The target is a DUF1425 domain-containing protein from Gammaproteobacteria.

Target sequence: MRLLMALLPVVLLIGCSSKPGIALNNQQRVVMESPVLTAGIIPGSPSVSDSGGQKKATSTLDNNQPHPVTLHYRFYWYDKQGLDLLPVAESRTVTVPANSRVTISSQNGNLDAYSVRVYLYL

Starting minibinder, 72 residues: DEGYDKLIELMSFFDKLKKKGNYRLAKALLENLQNIRDQKNGEEFPEWLLEEVISYMEREMEKMERERRRAA

Backbone model:
């Protein structure tokens, strides 16, 4: 009896570890190497919608530097089960003007397309 | 250390956004830095400083959220 009681509190403490209650981060759909962020680019989380019989993903890139920043991006598409949809979209280049915001996008004709990740790099 | 200097610049930028009241962009900056930490995509950053900067930003975001709720 005592041994079981001692084990229960330990298990609960391990299982009850939690993230901070505010500023919680759920942007697992944006993947970037730190140089993109330190160059002054702040990406928004991608949104997926239906557009003209296709799925369309969009994300914003904010540039708060006083000079333009050029970077590369690529979207990866996944079905509801989280499985990759091939072929992978080509890498594209975008220049975000000084103190400006631009929108990047990708389209996928596969009706199983459900979610995306966007990869950013210089 | 280049990684050290870059993290300090990001923290300074966060403070600038906070002073301008651009809470949406300040939150996005924090979230992207958290992603870099969690995905291990910031190898140039000293790990101890990355955690300290993130902790600072999290505390500041919490204060701003409380202040906005009180003002409503």
């Amino acid at each position: 009896m005592r041994l079981l009681m001692a084990l229960l509190p330990v298990v609960l403490l391990i299982g009850c570890s939690s993230k901070p209650g505010i500023a919680l981060n759920n942007q697992q759909r944006v993947v970037m190497e730190s140089p993109v962020l330190t160059a002054g680019i702040i990406p928004g989380s991608p949104s997926v919608s239906d557009s003209g019989g296709q799925k369309k993903a969009t994300s914003t890139l904010d540039n708060n530097q006083p000079h333009p920043v050029t970077l590369h991006y690529r979207f990866y598409w996944y079905d509801k089960q989280g499985l990759d949809l091939l072929p992978v979209a080509e890498s594209r280049t975008v220049t975000v003007p000084a103190n400006s915001r631009v929108t990047i996008s990708s389209q996928n004709g596969n009706l199983d397309a459900y979610s995306v990740r966007v990869y950013l790099y210089l | 250390d280049e990684g050290y200097d870059k993290l300090i610049e990001l923290m300074s930028f966060f403070d600038k956004l906070k002073k301008k009241g651009n809470y949406r962009l300040a939150k996005a900056l924090l979230e992207n830095l958290q992603n870099i930490r969690d995905q291990k995509n910031g190898e140039e950053f000293p790990e101890w400083l990355l955690e300290e900067v993130i902790s600072y930003m999290e505390r500041e975001m919490e204060k701003m959220e409380r202040e906005r709720r009180r003002a409503a």

All structures and binding changes described here were predicted computationally, and none was confirmed by measurement.

## Mutant 1: N35L and Q39I

Together, N35L and Q39I were predicted to destabilize the complex. In the binder's second helix, Q39 had hydrogen-bonded to the backbone of target V30 and rested against target V31, while N35 only grazed the same loop. With both amides replaced by hydrocarbon, the binder could not be placed reliably on the target, perhaps because the loop's backbone had lost its polar partners. The starting design remained the parent sequence, the best so far and the basis for the next mutant.

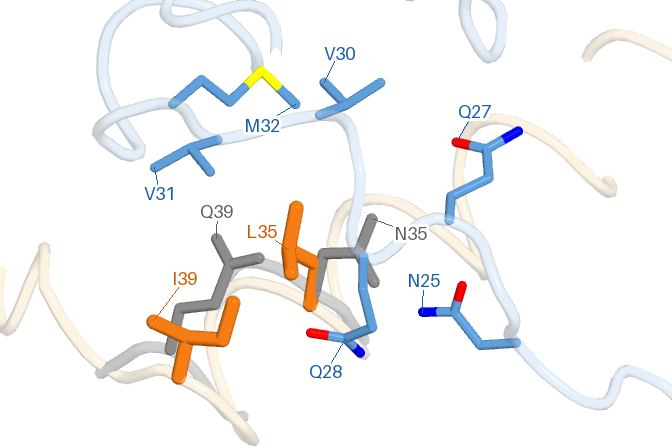
N35L and Q39I overlaid on the parent's pose, with old side chains in gray, new ones in orange and target residues, including Q27, Q28, V30 and V31, in blue. Only one of the repeated predictions is pictured each time, with dashes for its possible hydrogen bonds; the text goes by what most predictions agree on, which may be fewer bonds.

## Mutant 2: F13M and Q39L

With F13M and Q39L introduced, the binder's predicted affinity rose. In its first helix, M13 kept the phenylalanine's contact with target N64 but not with I42. Binder L39 gave up the hydrogen bond to target V30 and lay against target Q28 and V31, while binder N41 stopped packing against target M32. That hydrogen bond was evidently dispensable, although either substitution could have supplied the gain. Both were carried forward.

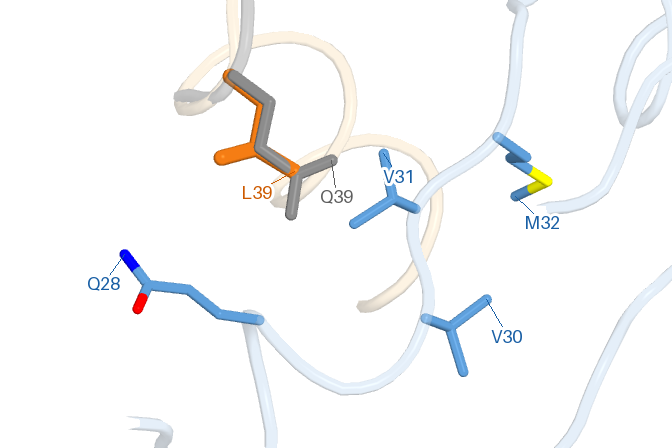
Q39L beside target Q28, V30, V31 and M32.

## Mutant 3: R24W and N35T

What R24W and N35T did to predicted binding was reduce it sharply. Binder R24, in the second helix, sat near target R101, so removing its charge might have eased a repulsion. But binder N35 now hydrogen-bonded to the backbone of target Q27, which the shorter threonine may not reach. The mutant had no dependable pose, and the bulky tryptophan could equally have been responsible. Neither substitution was kept.

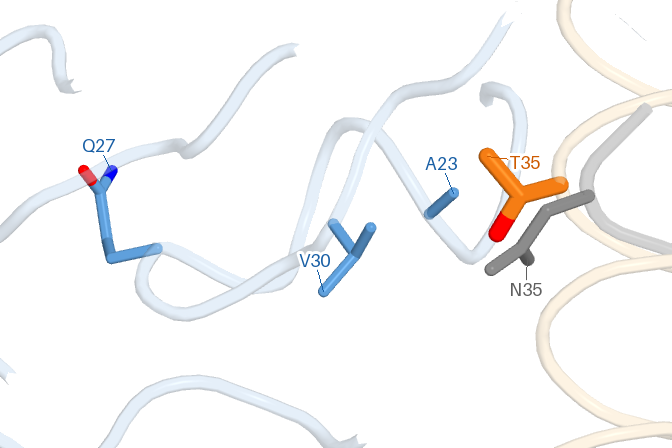
N35T with target A23, Q27 and V30.

## Mutant 4: K6T and L25A

The predicted effect of K6T and L25A, judged against the parent sequence, was a large reduction in binding. Binder K6 had leaned on target T38 from the first helix, and binder L25 on the target's strand residue D62 from the second. Smaller side chains may have left gaps at both places, though the modelled complex was too uncertain to show this. The parent stayed.

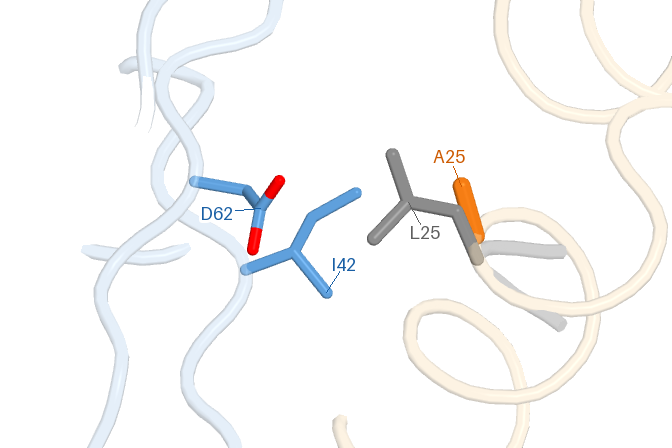
L25A superimposed on the parent's pose, near target I42 and D62.

## Mutant 5: K6E and A28R

Carrying K6E and A28R, the binder formed a stronger predicted interaction than the parent sequence did. In the second helix, A28 had hardly reached target I42. Arginine stretched along target I42 and G44, hydrogen-bonded to T60 and formed a salt bridge with D62, using both its hydrocarbon stem and its charged tip. Binder E6 still touched target T38, and binder M13 picked up target G40. The arginine looks the likelier contributor, but it was not tested alone. Both substitutions joined the parent.

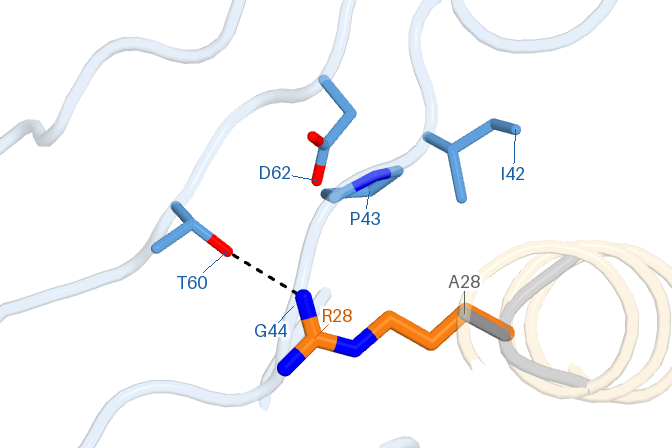
A28R among target I42, P43, G44, T60 and D62.

## Mutant 6: N41L and E43G

Compared with the parent sequence, the binder carrying N41L and E43G showed essentially no change in predicted affinity. In the binder loop after the second helix, L41 traded a hydrogen bond to the backbone of target M32 for packing against M32 and E33, and kept its backbone bond to target S34. Binder position 43 made no lasting contact either way. Binder E44 lost a hydrogen bond to target S34, and binder F45 lost touch with target T38. Gains and losses may have cancelled, and the pair was set aside.

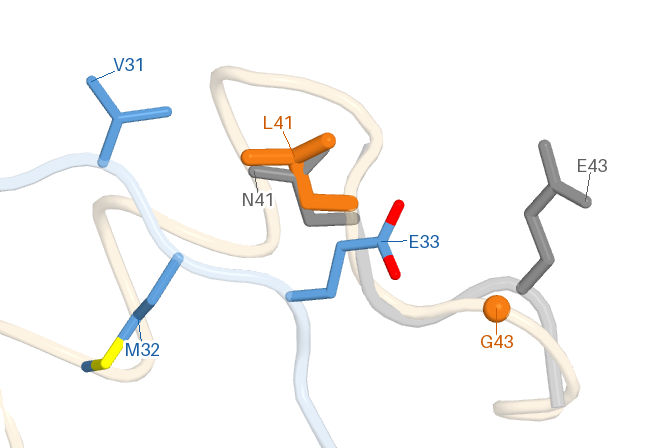
N41L and E43G with target V31, M32 and E33.

## Mutant 7: L29M, E31Q and L33V

The combination of L29M, E31Q and L33V greatly destabilized the modelled complex. Both leucines in the binder's second helix had pressed against target L37, while binder E31 touched target Q27. No reliable binding arrangement emerged for the mutant. A flexible methionine and a shorter valine may have loosened the hydrophobic fit around target L37, although the lost charge cannot be excluded as a cause. All three were dropped.

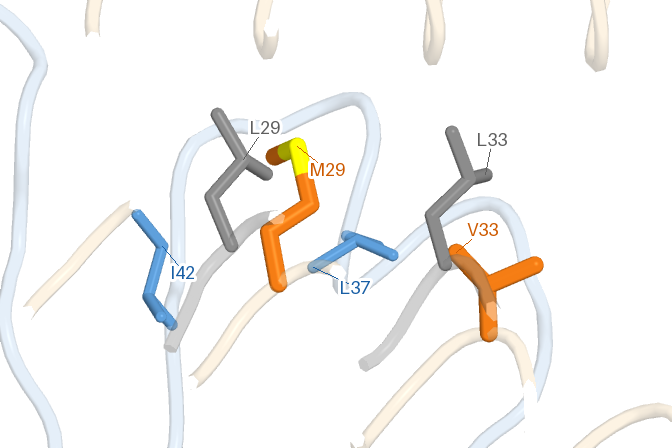
L29M and L33V near target L37 and I42.

## Mutant 8: M13W, R28N and I36L

With M13W, R28N and I36L in place, predicted affinity held about steady. Binder N28 only brushed the target, losing the arginine's bonds to target T60 and D62. Binder W13 kept target G40 and exchanged N64 for T38, while binder L36, in the second helix, met target M32, S34 and L37 as isoleucine had. The salt bridge was therefore not essential here, possibly because the large tryptophan compensated. The parent sequence was retained.

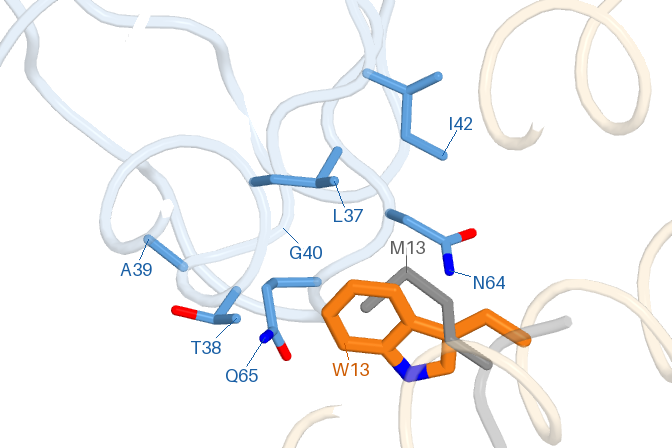
M13W with target L37, T38, G40, I42 and N64.

## Mutant 9: I8M, E9K and K40G

Relative to the parent sequence, I8M, E9K and K40G improved predicted binding. None of these binder positions had made steady contact before, but K9 now reached from the first helix to hydrogen-bond with the backbone of target T38. Lysine can donate a hydrogen bond to a carbonyl, which a charged glutamate cannot. Binder E6 also gained a hydrogen bond to target T38, while binder M13 left target N64. The binder's M8 and G40 stayed off the interface, though indirect contributions remain possible. All three were kept.

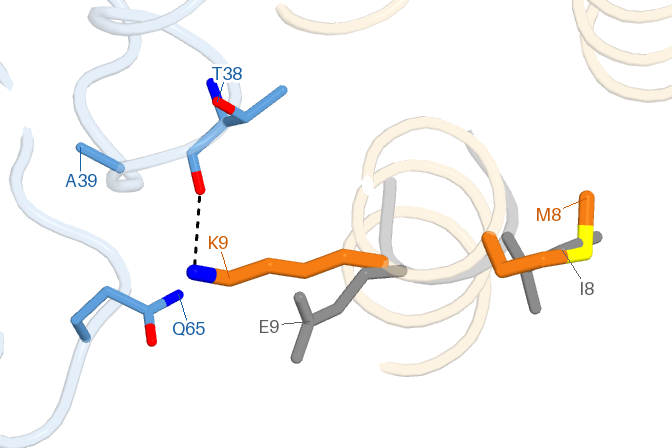
E9K and I8M with target T38, A39 and Q65.

## Mutant 10: N35E and N41Y

The computed effect of N35E and N41Y on binding was a steep reduction. Binder E35 lost the asparagine's hydrogen bond to the backbone of target Q27 and its packing against Q27 and Q28. Binder Y41 bonded to the backbone of target V30 instead of M32 and S34. Despite some new contacts elsewhere, binder L29 and L33 came away from target I42 and L37, respectively, suggesting that the helix had been pushed out of its seat. The pair was discarded.

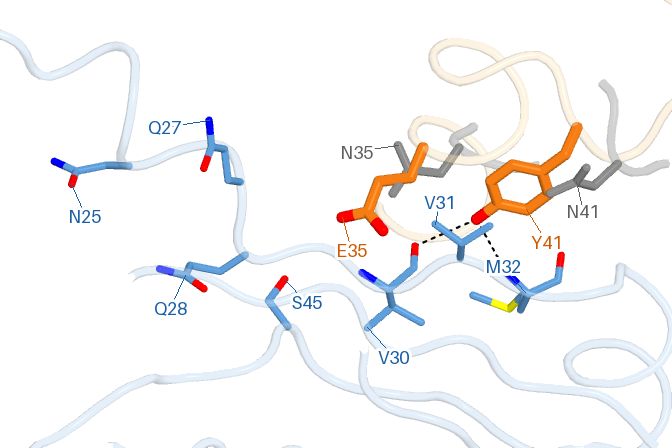
N41Y and N35E alongside target Q27, Q28, V30, V31 and M32.

## Mutant 11: E6T and N32D

Carrying E6T and N32D, the binder was predicted to interact far more weakly than the parent sequence. Binder N32, in the second helix, had nestled among target M32, L37 and P43 and hydrogen-bonded to the P43 backbone. Aspartate has a similar shape but lacks the donor and would bring a charge into hydrophobic surroundings. That may explain why no convincing pose was found, although the bond from binder E6 to target T38 was also at stake. The parent was unchanged.

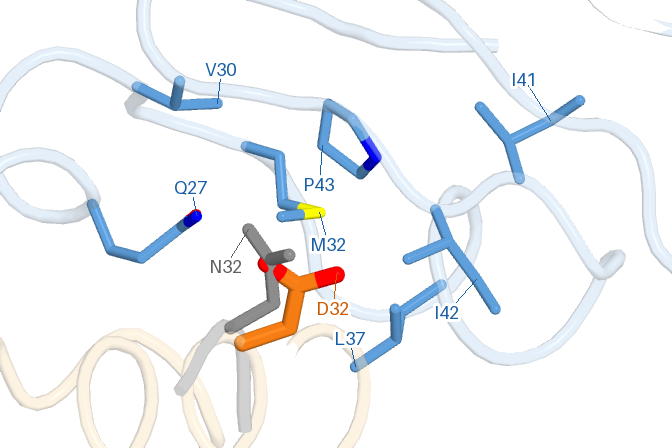
N32D overlaid on the parent's pose, among target M32, L37, I42 and P43.

## Mutant 12: E43G and W48E

In comparison to the parent sequence, the binder with E43G and W48E showed a gain in predicted affinity. Its G43 only skimmed target S34, and position 48, in its third helix, had no steady contact before or after. Nearby, however, binder N41 gained packing against target E33 and a backbone-to-backbone hydrogen bond with target S34. Glycine may have let the loop settle, but E43G had also appeared in neutral mutant 6, so W48E or the surrounding sequence may matter. Both were adopted.

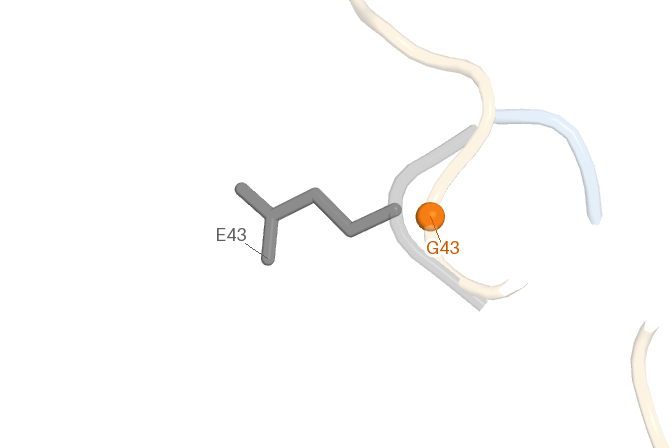
E43G, with no target residue close enough to be drawn.

## Mutant 13: E44D and M61V

E44D and M61V were predicted to stabilize the complex. Neither binder position, 44 in the loop or 61 in the third helix, made steady contact with the target before or after substitution, so the contacts do not explain the gain. Both passed into the parent sequence.

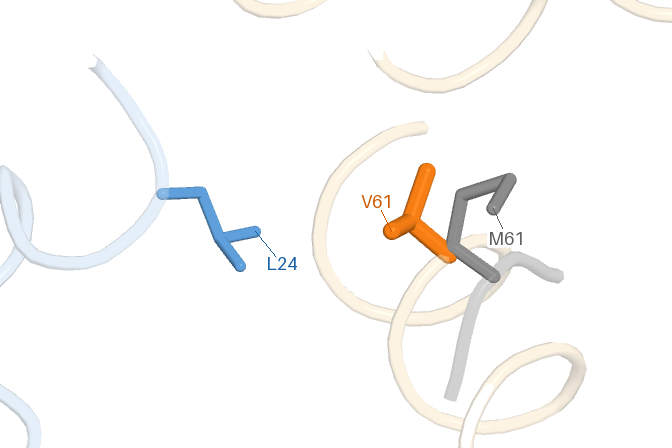
M61V with target L24.

## Mutant 14: I36L and F45Y

Once I36L and F45Y were introduced, predicted affinity fell sharply. Binder L36 retained target M32, S34 and L37 and added E33, and Y45 in the binder loop still lay against target S34. Elsewhere, binder L10 lost target T38 and binder N41 lost target E33. Since I36L had been tolerated in mutant 8, the tyrosine's added hydroxyl, or the two changes together, may have disturbed the neighboring packing. Neither was retained.

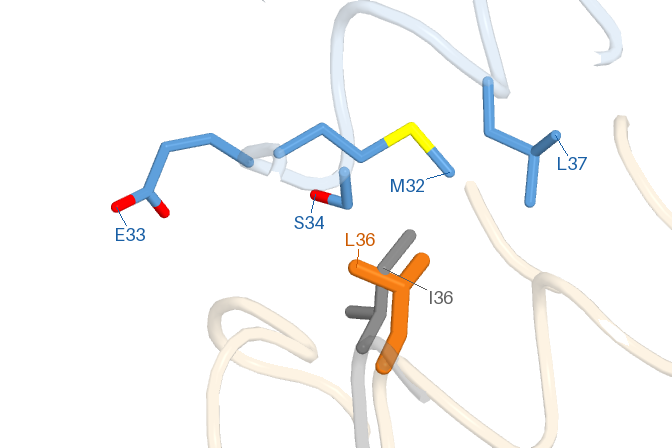
I36L beside target M32, E33, S34 and L37.

## Mutant 15: F45Y and E47P

What F45Y and E47P did to modelled binding was reduce it. Once again binder Y45 kept its contact with target S34 while binder L10 lost target T38, a recurrence that points toward the tyrosine. Binder position 47, in the third helix, stayed off the interface, though proline could have altered the local backbone. The parent sequence stood.

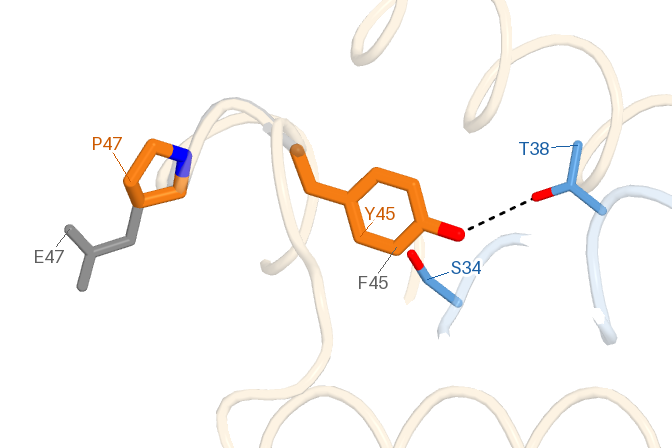
F45Y and E47P near target S34 and T38, with the old binder laid onto the new pose.

## Mutant 16: L10Q and R28I

Judged against the parent sequence, the effect of L10Q and R28I was a large drop in predicted binding. Binder L10 had covered target L37 and T38 from the first helix, and binder R28 had bonded to target T60 and D62. The mutant could not be positioned with any certainty. Isoleucine cannot make the arginine's polar bonds, but mutant 8 had managed without them, so placing a polar glutamine against target L37 may have mattered as much or more. Both were rejected.

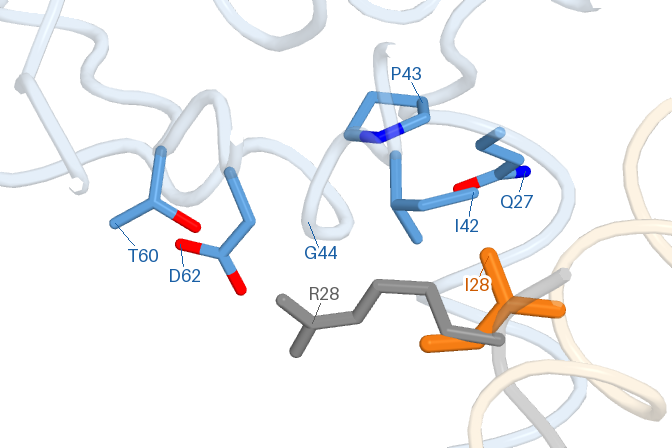
R28I among target I42, P43, G44, T60 and D62.

## Mutant 17: N41L and A72Q

Bearing N41L and A72Q, the binder formed a predicted interaction that roughly matched the parent's. Its L41 lost the hydrogen bond to the backbone of target M32, yet preserved the packing against target M32 and E33 and the backbone bond to S34. Position 72, at the binder's end, made no steady contact. As in mutant 6, leucine seemed an adequate stand-in for the similarly sized asparagine. Neither substitution was carried forward.

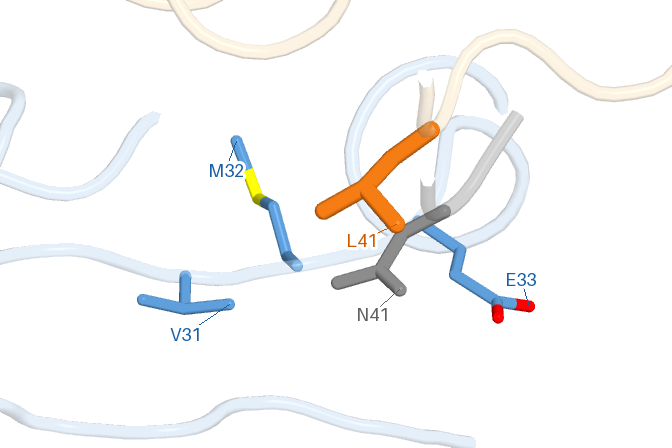
N41L next to target V31, M32 and E33.

## Mutant 18: E6S and L17F

Compared with the parent sequence, the binder carrying E6S and L17F showed a loss of predicted affinity. Its short S6 scarcely reached target T38. Further along the first helix, F17 settled against target I42 and N64, which leucine had only grazed, but binder R28 lost its packing against target I42 and P43. The ring may have gained its contacts at the arginine's expense. The parent was kept.

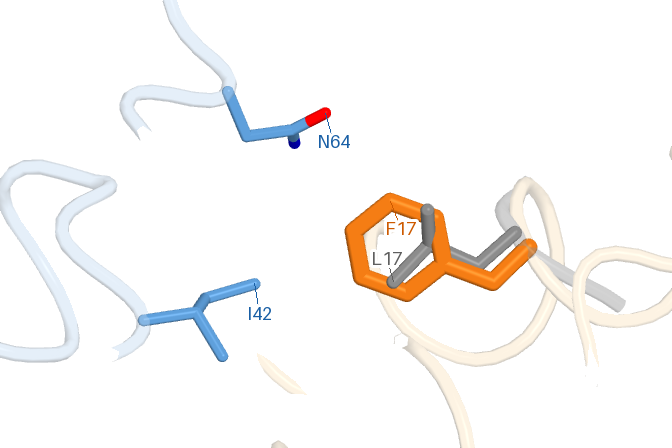
L17F with target I42 and N64.

## Mutant 19: D5R, G42A and F45Y

D5R, G42A and F45Y strongly destabilized the predicted complex. Binder position 5, in the first helix, stayed off the interface, and binder Y45 still touched target S34. Binder A42 lost the glycine's faint contact with that serine, while binder N41 lost its backbone bond to it and its packing against target E33. The loop may need a backbone shape that favors glycine, although F45Y had already accompanied other losses. None was adopted.

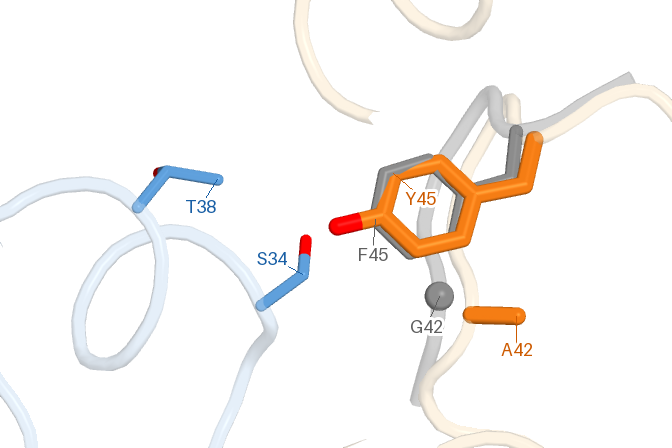
F45Y and G42A near target S34 and T38.

## The best design

Mutant 13 was the best overall, with a confidently modelled interface and far better predicted binding than the start. It had accumulated K6E, I8M, E9K, F13M, A28R, Q39L, K40G, E43G, E44D, W48E and M61V.

Final sequence: DEGYDELMKLMSMFDKLKKKGNYRLAKRLLENLQNIRDLGNGGDFPEELLEEVISYMEREVEKMERERRRAA

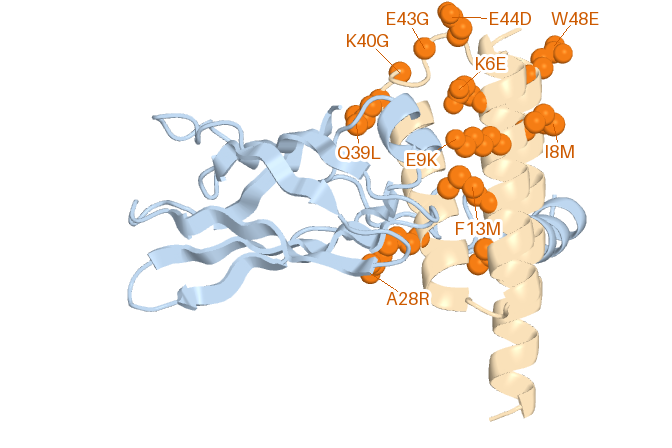
The whole final complex, with the target in pale blue, the binder in pale orange and side chains that differ from the start as orange spheres.

## What this target wants

The predictions favor a hydrophobic core around target L37, built from binder L10, L29, L33 and I36, with binder L25 and L39 packing on either side. They also favor side chains that can donate hydrogen bonds to the target's backbone: asparagine at binder positions 32 and 35, and lysine at 9. Arginine at binder position 28 suits target T60 and D62, though it was not indispensable, and a long side chain at position 6 reaches target T38. In the binder loop, the favored pattern is asparagine or leucine at 41, backbone-bonded to target S34, with glycines at 42 and 43 and phenylalanine at 45.

Because substitutions came in groups, the warnings are inferences. On the binder, the predictions disfavor shrinking the interface leucines or making them polar, placing a negative charge at 32 or 35, shortening residue 6, and introducing tyrosine at 41 or 45.